The target is a thioesterase from Marinobacter.

Target sequence: MTSYITTPIQTRMTDFDAYGHINNVSYVNFLEIARVQSFEEVLQVDLSRYTGLTAKTEISYLRPITRETAIAVNMGVNEIGNKSVNLALEVVDANDHSAVFAKAEIVQVTFDLKTGKPCPHTEEMRGQLEALKNGEADFTQAA

Starting nanobody, numbered sequentially along the chain like the target: DVQLVESGGGLVQPGGSLRLSCAASESKFRFLPMAWYRQGPGEQRELVAVITSRGKTNYADSVKGRFTISRDNAKNMVYLLMSNLRPEDTAVYYCNRNRRGPWGQGTQVTVSS

Predicted structure:
């Protein structure tokens, strides 16, 4: 993944199972937080009007995460459809992004909250998604 | 488990006010947009108001200027202040992250004429 937005993740005691590893449900939550924050904070999508409804989530769990590890989620773009986008995400060591704990693919559909229907990406949103996919803009970390 | 619990509904006269509350059980909700929906008798569920984690808001035309959505991320709460209530606002009100379930039980608002 050559161009991506990084979201730091703060873990909580409830994210860990009895073995001291991040439980599988928490990975899903981390991916959702990273996706939503990236769209609102970095891609500047108006989430009070447009939402991304998840159509598919695919997760490969590669290595367990322990309490000692600071983690982040990297999000990039695989493909951009008319109303949908295929996102690539990785749960990584915050201090070594080559250390990947999980890989994910999320397909989301752009949804206009006012009409209650799927809609094409806005012109601004498509431009931002293309810039992220192609590495054409300097993206900052989501807050 | 029920992740979102609505409260604060009741019977109110036209022109009155109510404040609805939505308690979210999981801390992840403070990072996500939240919304109020309502469903009147025999009607489809409709969007009322949205608030993003950064506090940006949007409202259905039918309630704009009368309703205010707000949130308290430290308490993991979302609110809907309803003013100048009309009989047409009678509905069960639900909070939700998106249009997909699961939905809570909701809270009934009845505006009697």
């Amino acid at each position: 993944m050559t161009s991506y937005i990084t979201t730091p993740i703060q873990t909580r005691m409830t994210d860990f199972d009895a073995y001291g590893h991040i439980n599988n449900v928490s990975y899903v939550n981390f991916l959702e937080i990273a996706r939503v924050q990236s769209f609102e904070e970095v891609l500047q999508v108006d989430l009070s009007r447009y939402t991304g409804l998840t159509a598919k989530t695919e997760i490969s769990y590669l290595r367990p995460i322990t309490r000692e590890t600071a983690i982040a989620v990297n999000m990039g773009v695989n493909e951009i459809g008319n109303k949908s986008v295929n996102l690539a995400l990785e749960v990584v060591d915050a201090n070594d992004h080559s250390a990947v704990f999980a890989k994910a693919e999320i397909v989301q559909v752009t949804f206009d909250l006012k009409t209650g229907k799927p809609c094409p990406h806005t012109e601004e949103m498509r431009g931002q998604l293309e810039a992220l996919k192609n590495g054409e803009a300097d993206f900052t970390q989501a807050a | 488990d029920v992740q979102l619990v609505e409260s604060g509904g009741g019977l109110v006269q036209p022109g009155g006010s109510l404040r609805l509350s939505c308690a979210a059980s999981e801390s992840k909700f403070r990072f996500l947009p939240m919304a109020w929906y309502r469903q009147g008798p025999g009607e489809q569920r409709e969007l009322v108001a949205v608030i993003t984690s950064r506090g940006k808001t949007n409202y259905a035309d039918s309630v704009k200027g009368r309703f205010t959505i707000s949130r308290d991320n430290a308490k993991n709460m979302v609110y809907l202040l309803m003013s100048n209530l009309r009989p047409e606002d009678t509905a069960v009100y639900y909070c939700n992250r998106n249009r997909r379930g699961p939905w809570g039980q909701g809270t009934q608002v009845t505006v009697s004429s």

All structures here are computed, and the effects on binding are predictions that no experiment has tested.

The mutant L32G+P33K+S53R is a far poorer predicted binder than the starting nanobody, which serves as the working design. Originally, binder L32 and P33 in CDR1 flank target V36, with L32 also against target E32 and P33 against target L47, while binder S53 in CDR2 hydrogen-bonds to target E40. The swaps strip away a nonpolar side chain and add two long, charged ones. The mutant cannot be placed reliably, so their separate effects are unknown.

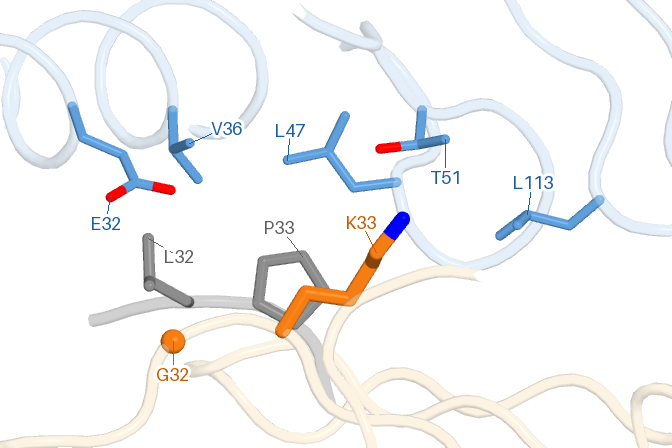
P33K and L32G laid onto the earlier pose near target E32, V36 and L47, with old side chains gray, new ones orange and target residues blue. In every panel, a dashed line is a polar contact in that particular model; the description keeps to bonds found in a majority of the models.

P33Y+T57Q+R99Y also gives a much poorer predicted binder. Binder P33 sits against target V36 and L47, T57 in CDR2 only grazes target S48, and R99 in CDR3 rests on target F111. A tyrosine might suit that aromatic neighbor, but the mutant has no dependable binding geometry in which to check.

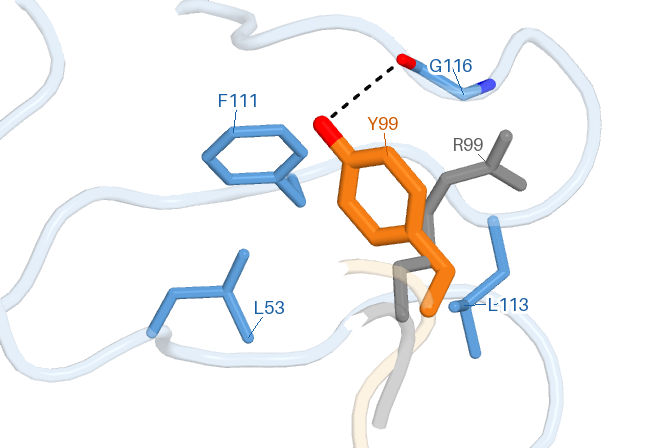
R99Y with target L53, F111, L113 and G116.

With F31Y+P33A+R54L, the nanobody is again a far poorer predicted binder. In the working design, binder F31 in CDR1 lies on target I33, and R54 in CDR2 forms a salt bridge with target E41. Leucine cannot supply that charge, and alanine lacks the ring that fixes the backbone at binder position 33. The modeled complex is too uncertain to assign blame.

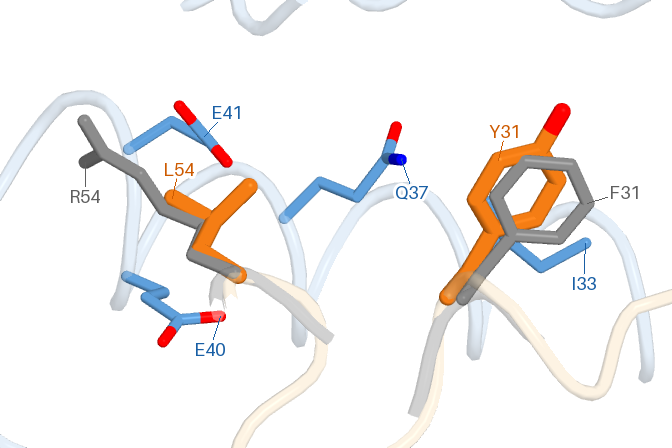
F31Y and R54L laid onto the earlier pose beside target I33, Q37, E40 and E41.

L32D+T52V+R99Y makes a much poorer predicted binder, with no trustworthy placement. An aspartate replacing binder L32 would face acidic target E32 and nonpolar V36, an unpromising match for either. Valine removes the hydroxyl of binder T52 in CDR2, which hydrogen-bonds to target E40, and the R99 contact with target F111 is altered too. Any of these could contribute.

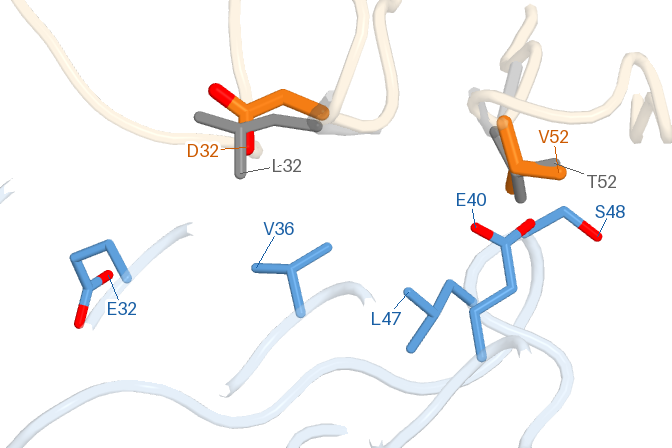
T52V and L32D among target E32, V36, E40, L47 and S48.

P33M alone yields a far poorer predicted binder that no longer settles convincingly on the target. Methionine is nonpolar, like the target V36 and L47 side chains that the proline touches, so hydrophobicity seems insufficient. Since the lysine, tyrosine and alanine mutants also lost their footing, proline's compact shape or its restraint on CDR1 probably matters.

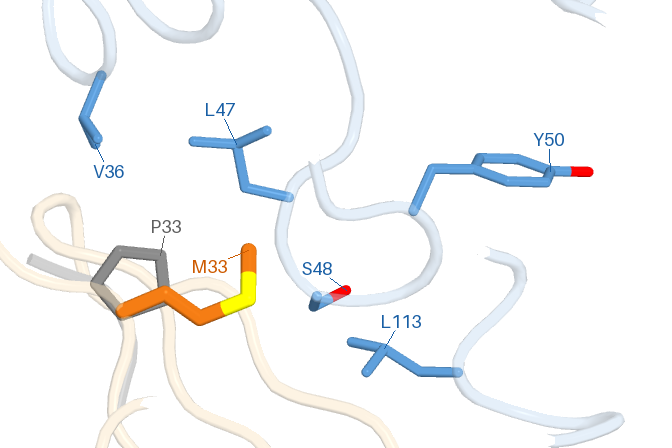
P33M laid onto the earlier pose near target V36, L47, S48, Y50 and L113.

The combination R30Y+F31Q+V50I is a much poorer predicted binder. Binder R30 in CDR1 lies near target R12, so tyrosine could relieve a repulsion between like charges. However, glutamine takes away the ring that binder F31 lays on target I33, and isoleucine adds bulk where binder V50 in CDR2 meets target S48. No reliable complex emerges to separate these effects.

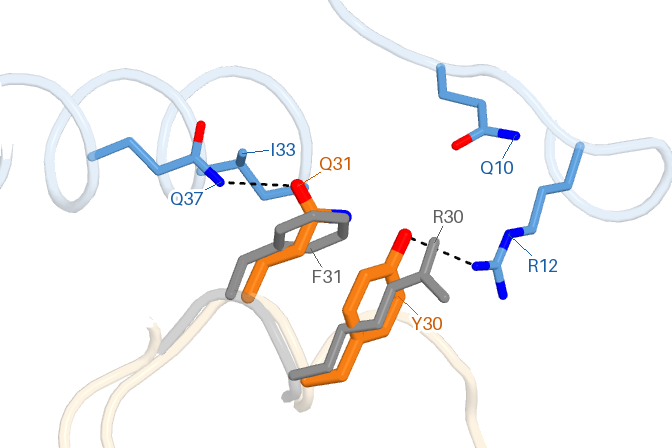
F31Q and R30Y with target Q10, R12, I33 and Q37.

V50R produces a poorer predicted binder. The original valine sits against target S48, whereas the arginine hydrogen-bonds to the backbone of target D138 and F139, with the nanobody bound in a different arrangement. The long, charged side chain may fit badly in the original site. New hydrogen bonds need not mean progress when the binding mode changes.

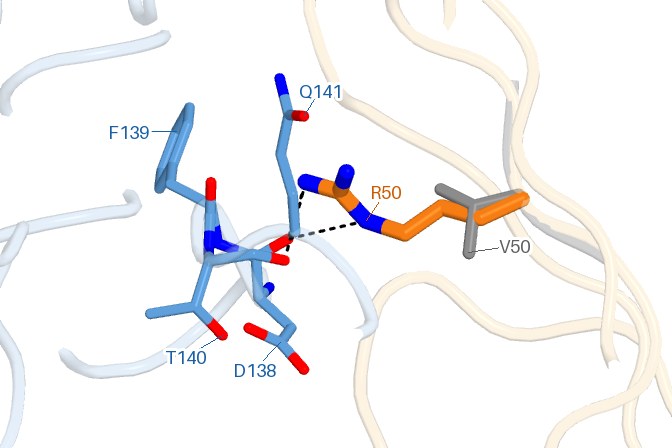
V50R near target D138, F139, T140 and Q141, with the old binder laid onto the new pose.

F31N+N58K+R97L is a far poorer predicted binder, and its position on the target is uncertain. The swaps put a small polar residue in place of the binder ring on target I33, lengthen the CDR2 side chain touching target S48, and remove the salt bridge from binder R97 in CDR3 to target E32. Their individual costs cannot be told apart.

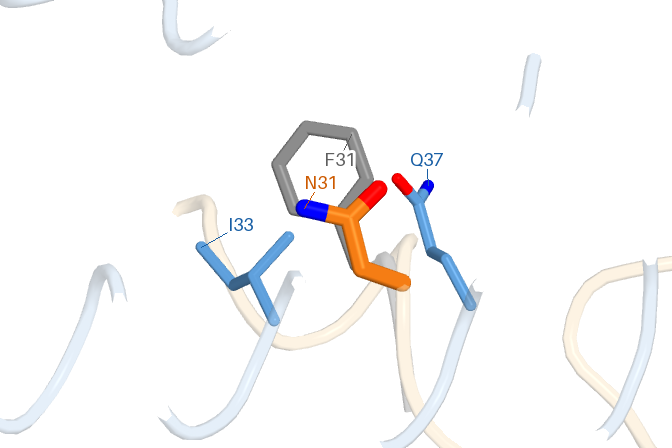
F31N laid onto the earlier pose beside target I33 and Q37.

R100K leaves the nanobody a poorer predicted binder. Binder R100 in CDR3 hydrogen-bonds to the backbone of target T54, while lysine holds no lasting contact. Elsewhere, binder R54 loses its salt bridge to target E41, and binder framework residue K64 comes near the like-charged target K114. The swap preserves charge, which suggests that arginine's reach and hydrogen-bonding geometry are what count.

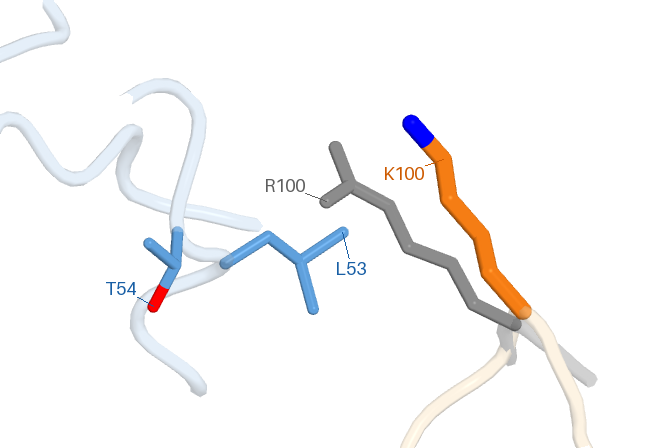
R100K beside target L53 and T54.

From F31W+T52V+N58L comes a much poorer predicted binder. All three swaps favor nonpolar surface: a larger ring where binder F31 meets target I33, a methyl for the T52 hydroxyl at target E40, and leucine for N58 at target S48. Crowding or lost polar contacts could be responsible, but the model offers no credible complex to inspect.

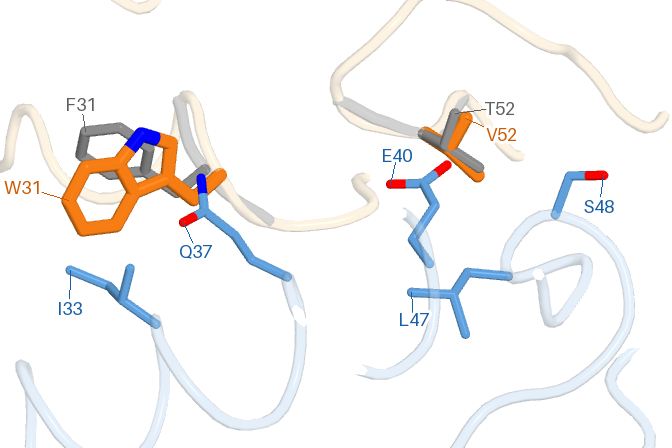
F31W and T52V laid onto the earlier pose near target I33, Q37, E40, L47 and S48.

L32W+T52V+R97I likewise makes a far poorer predicted binder, without a well-defined docking position. Tryptophan may be too bulky for the spot binder L32 fills against target E32 and V36. The other swaps remove the binder's hydrogen bond from T52 to target E40 and its salt bridge from R97 to target E32, so the cause remains open.

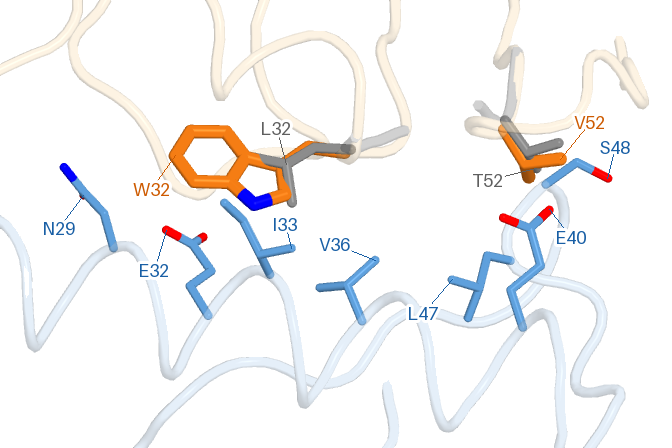
T52V and L32W laid onto the earlier pose among target N29, E32, I33, V36, E40, L47 and S48.

S27R+K28N+R97P is a far better predicted binder and becomes the working design. In CDR1, binder S27 only brushed target R12. The arginine forms a salt bridge with target D15, lies along R12 and N29, and hydrogen-bonds through its own backbone to R12, although it also brings like charges together. Binder K28 touched and hydrogen-bonded to target N29; the shorter asparagine bonds to that residue's backbone and also contacts target I33.

Meanwhile, binder P97 makes no persistent contact, giving up the salt bridge to target E32, and binder P33 loses touch with target V36. The richer CDR1 network plausibly outweighs these losses, but no swap was tested alone, and proline could also act by shaping CDR3.

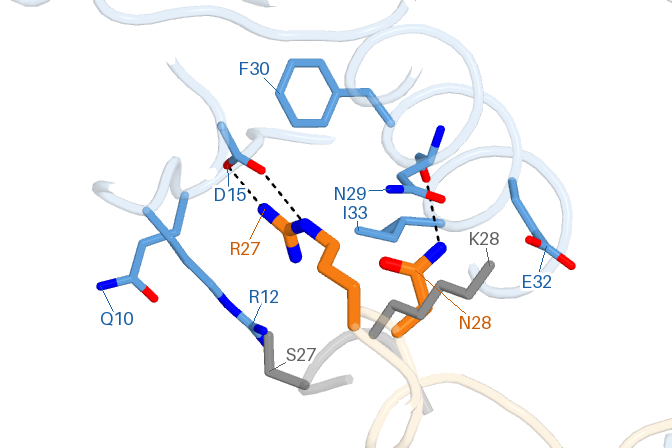
S27R and K28N with target Q10, R12, D15, N29, F30, E32 and I33.

Adding K56N to this working design gives a poorer predicted binder. Binder K56 in CDR2 lies against target D46 and forms a salt bridge with it. Asparagine, shorter and neutral, only skims target D46 and S48, so this acidic loop position appears to favor a long, positive partner.

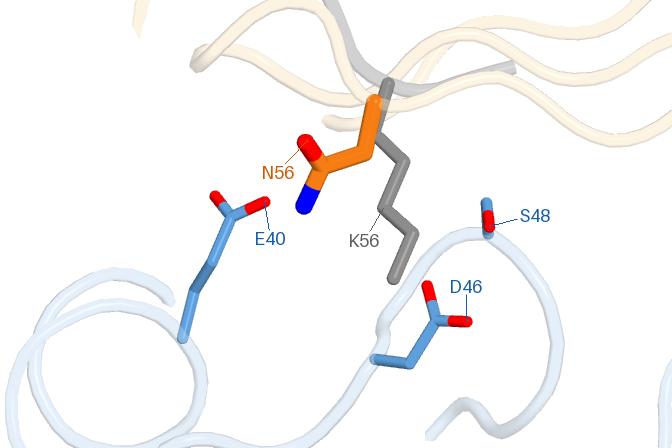
K56N near target E40, D46 and S48.

F31Y makes a better predicted binder and is carried into the working design. Both rings lie against target I33 and Q37, so the contacts do not explain the gain. Tyrosine keeps the aromatic surface, and its hydroxyl may suit the partly polar surroundings. The same swap appeared in a much poorer mutant with P33A+R54L, a reminder that a combination can conceal a useful change, though the background also differed.

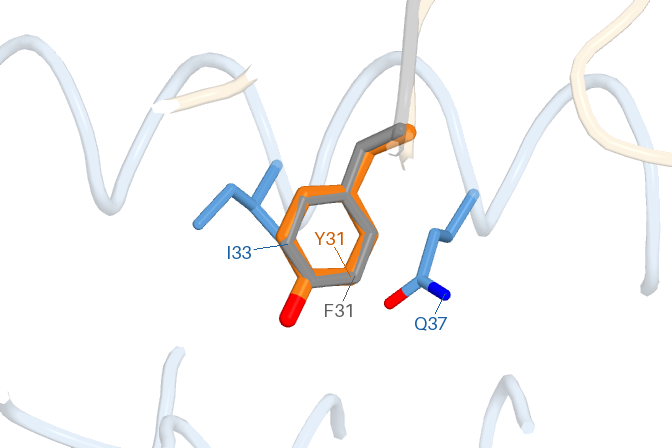
F31Y beside target I33 and Q37.

With T52V on its own, the result is a poorer predicted binder. Binder T52 hydrogen-bonds to target E40 and touches target L47 and S48. Valine has nearly the same shape and touches all of them, but cannot make the hydrogen bond. Leaving a carboxylate against a nonpolar group is the likely cost.

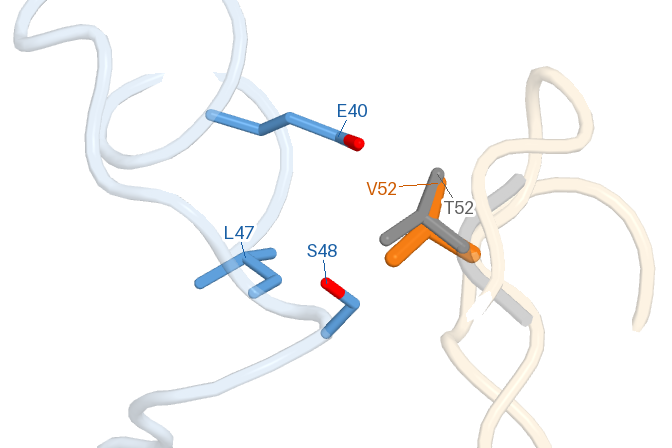
T52V with target E40, L47 and S48.

Y31E+T52S+R100S turns the working design into a far poorer predicted binder. Binder E31 gains a salt bridge to target R12, still touches I33 and hydrogen-bonds through its backbone to Q37. But binder S52, despite keeping a hydroxyl, only grazes target E40 and E41, and binder S100 gives up arginine's hold on target L53 and T54.

Hydrogen bonds from binder R27 to the target Q10 backbone and from binder N28 to target E32 also disappear. The new salt bridge and an eased repulsion between binder E26 and target E32 seem too little to offset such widespread losses.

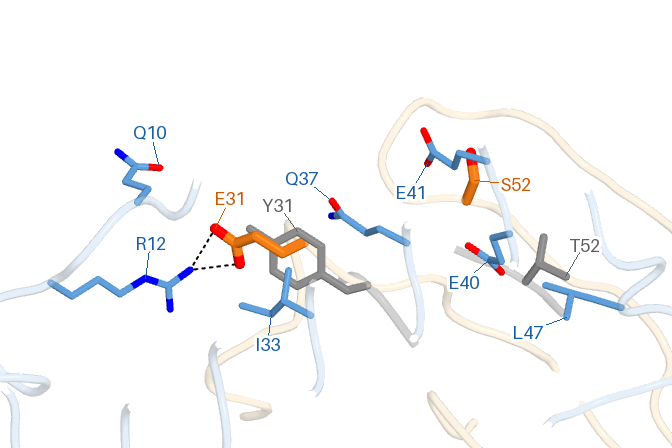
Y31E and T52S among target Q10, R12, I33, Q37, E40, E41 and L47.

T52E+K56Y+R100L is a much poorer predicted binder that cannot be positioned with confidence. Glutamate would put negative charge where binder T52 bonds to acidic target E40. Tyrosine forfeits the salt bridge to target D46, and leucine cannot reproduce arginine's hydrogen bond to the target T54 backbone. Each position has already proved sensitive to a single swap, so all may contribute.

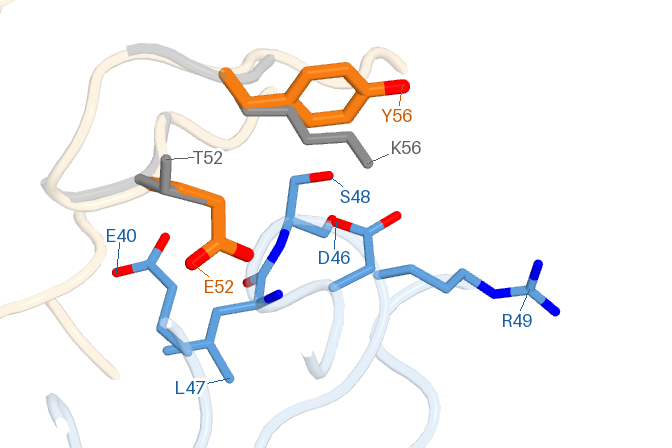
K56Y and T52E laid onto the earlier pose near target E40, D46, L47, S48 and R49.

T52P+S53Y+R100S also yields a far poorer predicted binder, with no stable placement. Binder T52 and S53 both hydrogen-bond to target E40. Proline has no donor and may distort CDR2, while tyrosine moves the hydroxyl much farther out. Serine at binder position 100 is probably again too short for target L53 and T54, though the effects cannot be separated.

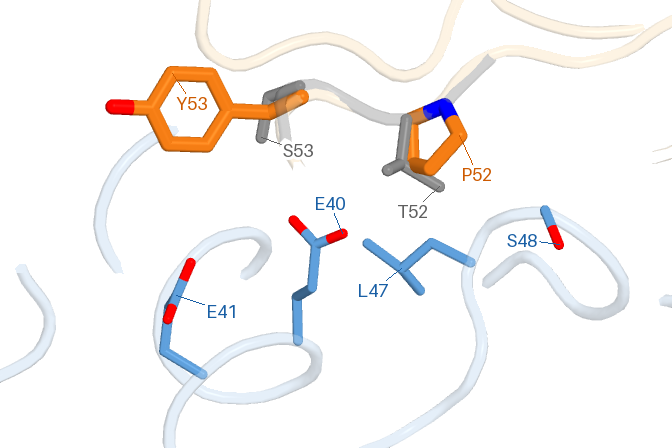
T52P and S53Y laid onto the earlier pose beside target E40, E41, L47 and S48.

The best design overall carries S27R+K28N+F31Y+R97P. It is a far better predicted binder than the starting nanobody, and its interface is modeled with confidence.

Final sequence: DVQLVESGGGLVQPGGSLRLSCAASERNFRYLPMAWYRQGPGEQRELVAVITSRGKTNYADSVKGRFTISRDNAKNMVYLLMSNLRPEDTAVYYCNPNRRGPWGQGTQVTVSS

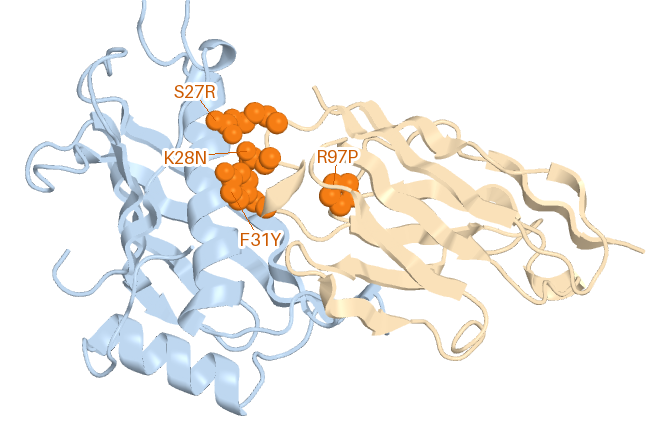
The whole final complex, with the target pale blue, the binder pale orange and side chains that differ from the start as orange spheres.

Against this target, the predictions favor a CDR1 that combines polar contacts with a close fit along the helix. Binder R27 reaches target Q10, R12 and D15, and N28 hydrogen-bonds to target N29 and E32, a pair of swaps supported only together with P97. Binder position 31 prefers tyrosine to phenylalanine over target I33 and Q37. Binder L32 covers target V36, and the compact P33 meets target L47.

In CDR2, the modeled interface answers the target's acidic residues with hydroxyls from binder T52 and S53 at target E40, and with positive side chains from binder R54 and K56 at target E41 and D46. Binder V50 and framework L47 supply nonpolar contact with target L113. In CDR3, binder position 100 favors arginine for target L53 and the T54 backbone.

The predictions argue against replacing binder P33, putting a long, charged residue at binder position 50, or removing the T52 hydroxyl or the K56 charge. Even swaps that look conservative, such as T52V and R100K, are expected to weaken binding when they give up a specific hydrogen bond.